# Editing a nanobody against FliW

The target is the flagellar assembly factor FliW from Deefgea, and the binder is a nanobody (VHH).

Target sequence: MQVYPSRFGQIEVDPDTIIQFPLGIPGFEDCKNYKLLHEEKPDPKVLWLQSLDDAAVLFTLVETERLGLNYALTLSDEECQQIDLTTANDAKLFLILSRPEGQAISANTNAPLVINLQSRKGLQKLDVKADIVFRNT

Starting nanobody: QVQLQESGGGLVQAGGSLRLSCAASGYSISYLDMGWYRQAPGKEREFVAAIFILGSTMYADSVKGRFTISRDNAKNTVYLQMNSLKPEDTAVYYCAAWPANGGPRDYWGQGTQVTVSS

Residues are numbered sequentially along each chain, not by an antibody scheme. Every structure and outcome here is a computed prediction, untested by experiment.

In the starting design, CDR1 lies against target R99 through G102. CDR2 covers a hydrophobic patch that includes target F8, W48 and L58. CDR3 runs beside the target strand from L58 to T60 and pairs its D106 with target R7. The framework joins in, with F47 against target F8 and K64 in a salt bridge with target E40.

## 1. G103D

Binder G103, in CDR3, only grazes target R7 and A56. With G103D, would the predicted complex be more or less stable?

Result: More stable, and this candidate becomes the current lead. The aspartate merely brushes target R7, F28 and A56. Binder P104 now meets target A56, L54 trades target L97 for V46, and I53 leaves target R99. The gain may come from the loops settling differently, since the new side chain touches so little.

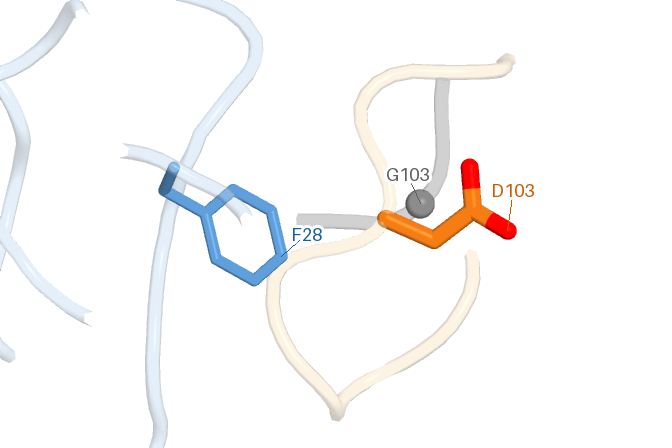
Binder G103D near target F28, with old side chains gray, new ones orange and target residues blue in the close-ups. Each close-up shows one of several predicted models, with close polar atoms joined by dashes; the text goes by what most predictions agree on, which may be fewer bonds.

## 2. F52K

Binder F52, in CDR2, rests against target F8 and W48. Does F52K improve predicted binding?

Result: No, it is far worse, and the candidate cannot be placed reliably on the target. Lysine probably removes a good aromatic fit while bringing a charge into a greasy patch.

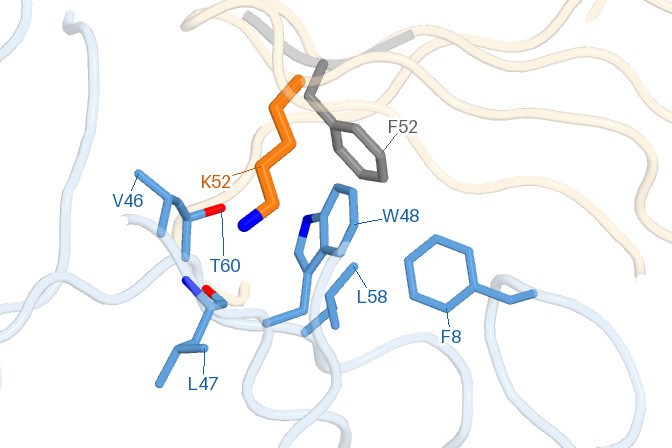
Binder F52K with target F8, W48 and L58.

## 3. G102L and P104L

In CDR3, binder G102 makes a backbone hydrogen bond with target L58, and P104 sits on target A56. True or false: G102L with P104L is predicted to outperform the current lead.

Result: False, it falls far behind. L102 reaches target F28 and F59 but loses the backbone bond, and L104 finds no lasting partner. Glycine and proline both shape a backbone, so either edit could distort the loop.

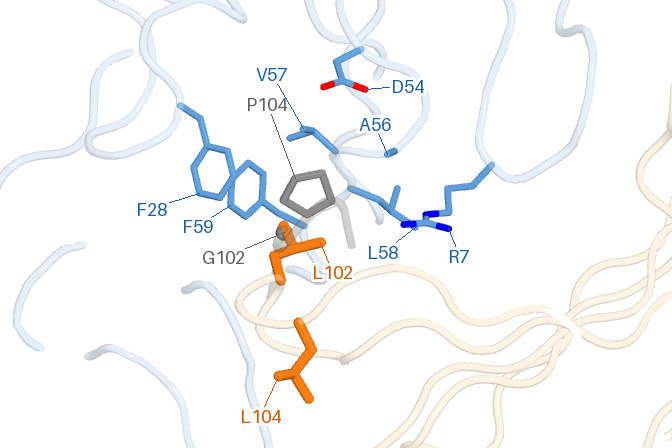
Binder G102L and P104L with target F28, A56, L58 and F59.

## 4. P104I

Binder P104 leans on target A56, in a loop just before a strand. Would P104I alone make the modelled complex more or less stable?

Result: Less stable. Isoleucine still touches target A56, while binder I53 regains target R99 and L54 loses target V46. Proline's value probably lies in holding CDR3 in shape, which a hydrophobic contact alone cannot replace.

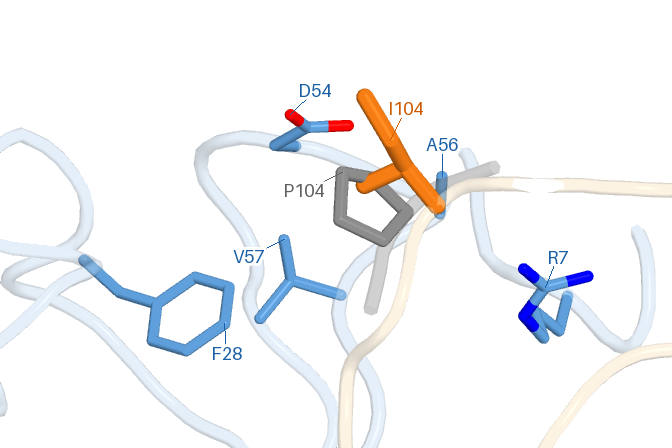
Binder P104I with target A56 and V57.

## 5. D106E

Binder D106, in CDR3, lies against target R7 and forms a salt bridge with it. Is D106E expected to bind better?

Result: No, it is expected to bind worse. Glutamate keeps the charge but makes no consistent target contact. Its extra methylene likely puts the carboxylate out of position.

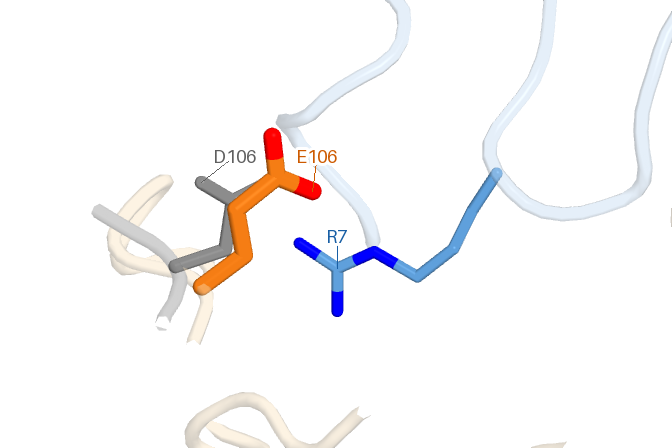
Binder D106E with target R7.

## 6. N101D

In the current lead, binder N101 of CDR3 only skims target F28, L58, F59, L97 and S98. True or false: N101D gives stronger predicted binding.

Result: True, and the edit is carried forward. D101 settles against target S98, and the backbone of binder A100 gains a hydrogen bond to target T60. This swap of similar-sized residues may seat CDR3 better along the strand.

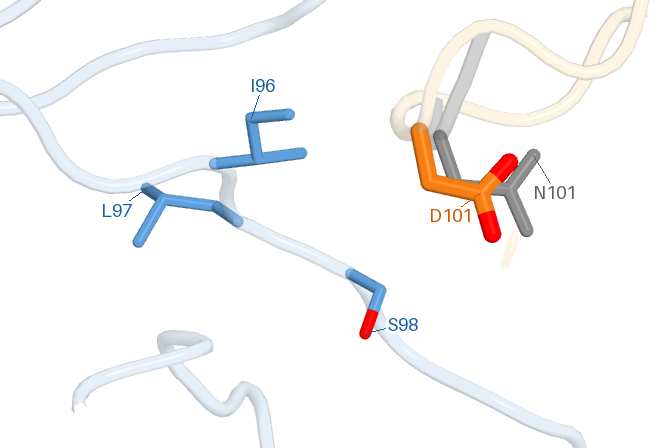
Binder N101D with target I96, L97 and S98.

## 7. Y31S and W98F

Binder Y31, in CDR1, covers target R99, E101 and G102 and hydrogen-bonds to the backbone of the last. Binder W98, in CDR3, lies on target R7. With Y31S and W98F, would the computed complex be more or less stable?

Result: Much less stable. S31 touches target R99 and bonds to its backbone, and F98 still meets target R7. However, binder D106 loses its salt bridge, and A100 loses a bond to target T60. The smaller ring may support CDR3 less well, though the two edits are not separated.

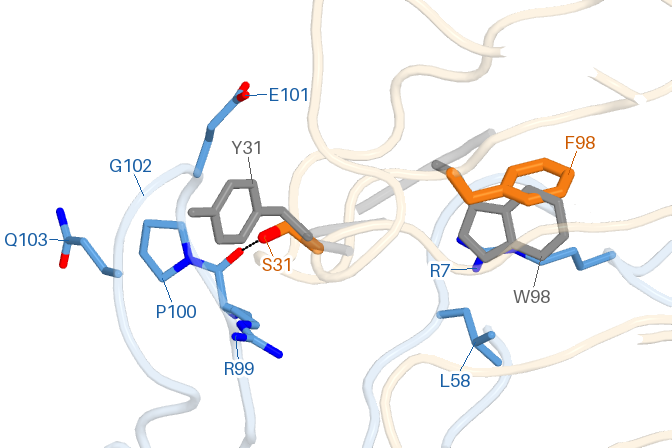
Binder Y31S and W98F with target R7, R99, E101 and G102.

## 8. Y27M and F52Y

Binder Y27, in CDR1, touches target E101, while F52 sits on target F8 and W48. Do Y27M and F52Y together raise predicted affinity?

Result: No, it drops sharply. Both new residues keep the old partners, but the hydrogen bonds from binder A100 to target T60 disappear, and binder T57 replaces S56 in bonding to target E39. The added hydroxyl may nudge the interface out of line, but the methionine could also contribute.

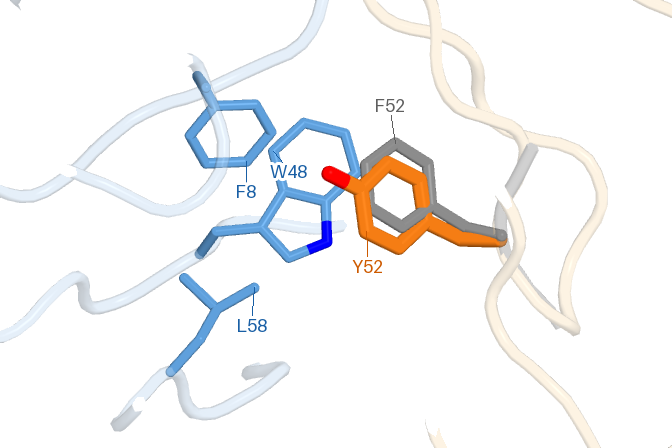
Binder F52Y with target F8, W48 and L58.

## 9. D101E and G102T

Binder D101 rests on target S98, and binder G102 pairs its backbone with target L58. True or false: D101E with G102T would beat the current lead in predicted binding.

Result: False, it does far worse, with no dependable binding arrangement. Both edits add bulk where CDR3 runs close to the target strand, so crowding is plausible.

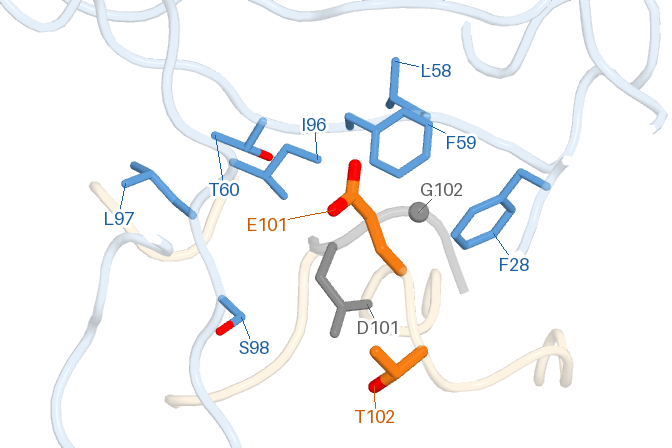
Binder D101E and G102T, overlaid on the earlier design's pose, with target L58, F59, T60 and S98.

## 10. Y27F and Y31S

Binder Y27 contacts target E101, and Y31 spans target R99, E101 and G102. Would Y27F with Y31S leave the predicted complex more or less stable?

Result: More stable, and both edits join the current lead. F27 scarcely touches target E101, but S31 and the backbone of binder S28 now hydrogen-bond to it. Less bulk may let CDR1 offer polar groups to this glutamate. Y31S also appears in candidate 7, which points suspicion there toward W98F.

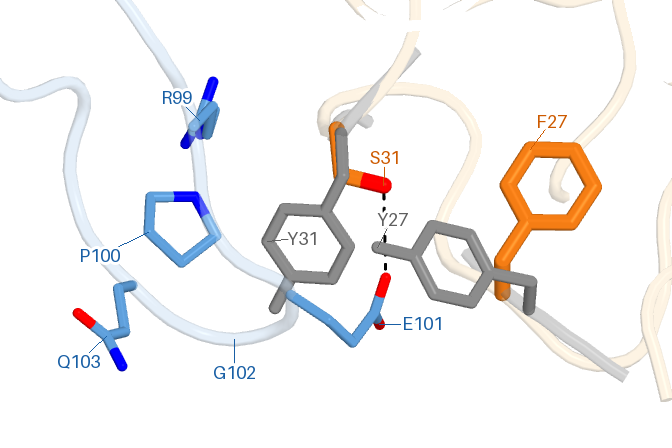
Binder Y27F and Y31S with target R99, E101 and G102.

## 11. S31E and D103Y

Binder S31 hydrogen-bonds to target E101, and D103 lightly touches target F28 and A56. Are S31E and D103Y predicted to improve binding?

Result: No, they make it much worse. E31 lies against target R99 and E101 and bonds to the backbone of target G102, but the serine's bond to E101 is gone, as is that of binder S28. Y103 only grazes target F28. Two neighboring glutamates may repel, although losing the aspartate at 103 could matter too.

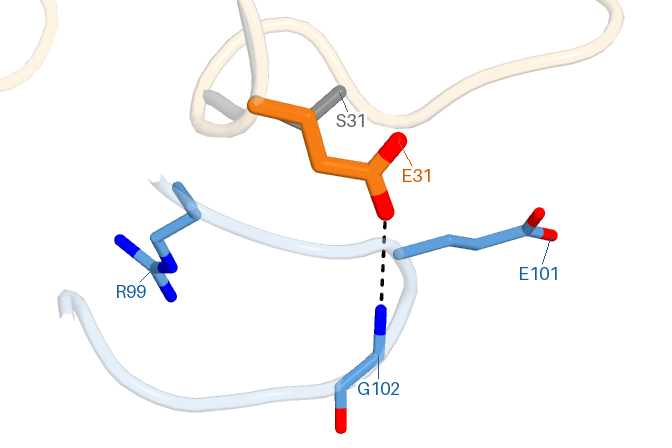
Binder S31E with target R99, E101 and G102.

## 12. S30D and L54I

Binder S30, in CDR1, hardly reaches target R99, while L54, in CDR2, contacts target V46 and I105. True or false: S30D with L54I is expected to outperform the current lead.

Result: True, and both edits are kept. D30 forms a salt bridge with target R99, and I54 sits on target V46 and W48. Binder S28 adds a hydrogen bond to target E101, while binder D101 leaves target S98. Charge pairing and a closer hydrophobic fit are both plausible contributors.

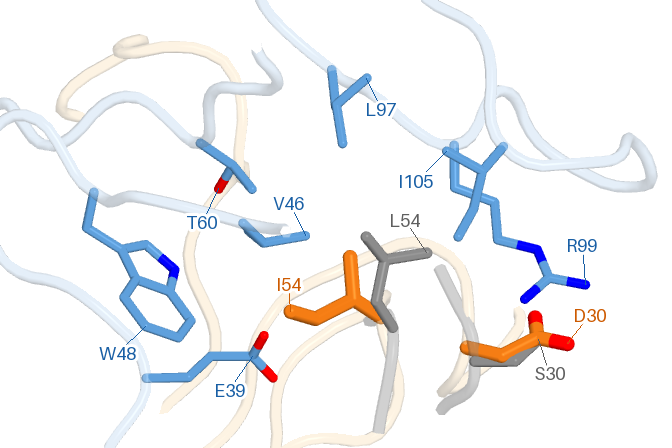
Binder S30D and L54I with target V46, W48, R99 and I105.

## 13. S28R

Binder S28 hydrogen-bonds to target E101 through both backbone and side chain. With S28R, would the modelled complex be more or less stable?

Result: About equally stable, so the current lead stays. Arginine keeps the backbone bond and lies against target E101 without forming a salt bridge. That contact perhaps offsets the lost serine bond.

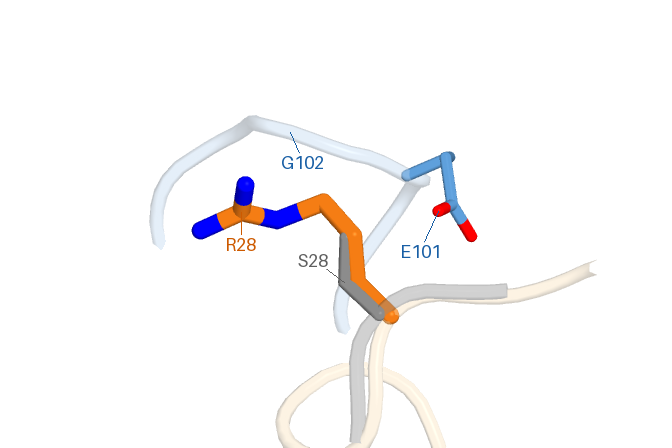
Binder S28R with target E101 and G102.

## 14. F52W

Binder F52 still nestles against target F8 and W48. Does F52W strengthen predicted binding?

Result: No, it weakens it greatly. Tryptophan keeps both partners and adds target L58, but binder I54 loses target W48. Taken with the lysine and tyrosine candidates, this suggests a site that fits phenylalanine closely and accepts little extra size or polarity.

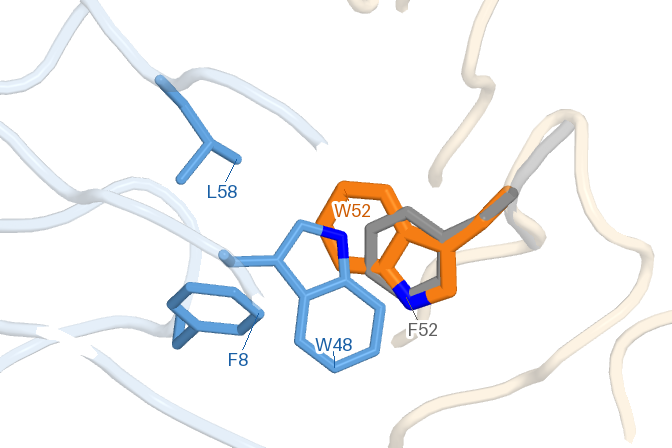
Binder F52W with target F8, W48 and L58.

## 15. S28G and G102S

Binder S28 holds target E101, and binder G102 bonds to the backbone of target L58. True or false: S28G with G102S is predicted to bind better than the current lead.

Result: False, it binds far worse in the prediction. G28 keeps only the backbone bond, and S102 loses target L58, just brushing F28 and F59. Also lost are the links from binder A100 to the target T60 backbone, S31 to target E101, and I54 to target W48. Even a small side chain at 102 may upset strand pairing, though S28G could share the blame.

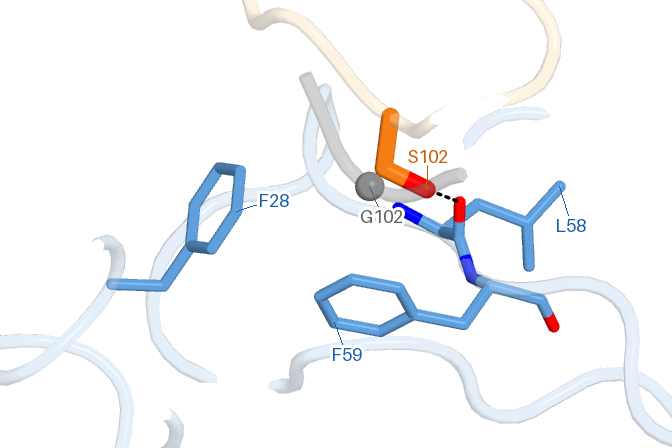
Binder G102S with target F28, L58 and F59.

## 16. S56D and G102E

Binder S56, in CDR2, hydrogen-bonds to target E39, and binder G102 pairs with target L58. Would S56D with G102E make the computed complex more or less stable?

Result: Far less stable, and no trustworthy pose emerges. Aspartate would face the like charge of target E39, and glutamate would crowd the strand. Either could explain the drop.

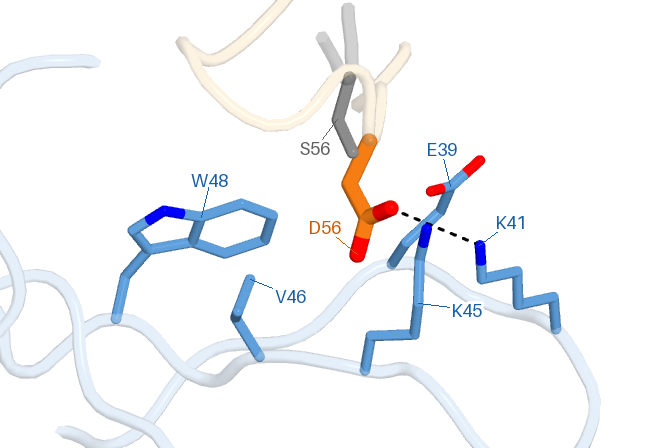
Binder S56D with target E39, K41 and K45.

## What FliW wants from a binder

The best design is candidate 12, which carries Y27F, S30D, Y31S, L54I, N101D and G103D. It is predicted to bind far better than the start, with a confidently modelled interface.

Final nanobody: QVQLQESGGGLVQAGGSLRLSCAASGFSIDSLDMGWYRQAPGKEREFVAAIFIIGSTMYADSVKGRFTISRDNAKNTVYLQMNSLKPEDTAVYYCAAWPADGDPRDYWGQGTQVTVSS

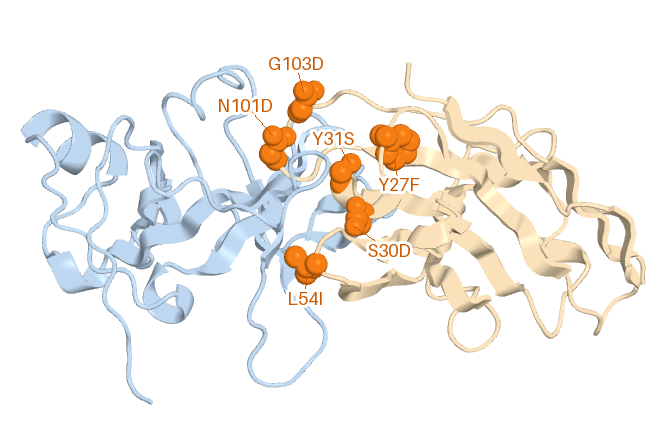
The whole final complex, with the target pale blue, the binder pale orange and side chains that differ from the start as orange spheres.

The predictions favor a snug hydrophobic cover for target F8, V46 and W48, with phenylalanine at binder 52, supported by F47, I54 and M58. Along the target strand, they favor backbone bonds from binder A100 and G102 to target T60 and L58, with proline at 104 and aspartates at 101 and 103.

Around this core, the favored design matches the target's charges. Binder D30 pairs with target R99, D106 and W98 engage target R7, and K64 meets target E40. Serines at binder 28, 31 and 56 hydrogen-bond to target E101 and E39, and arginine is tolerated at 28.

The predictions argue against enlarging or charging binder F52, replacing P104 and lengthening D106. Less certainly, because these edits come only in pairs, they discourage any side chain at binder 102, a smaller ring at 98, and acidic residues facing the target's glutamates.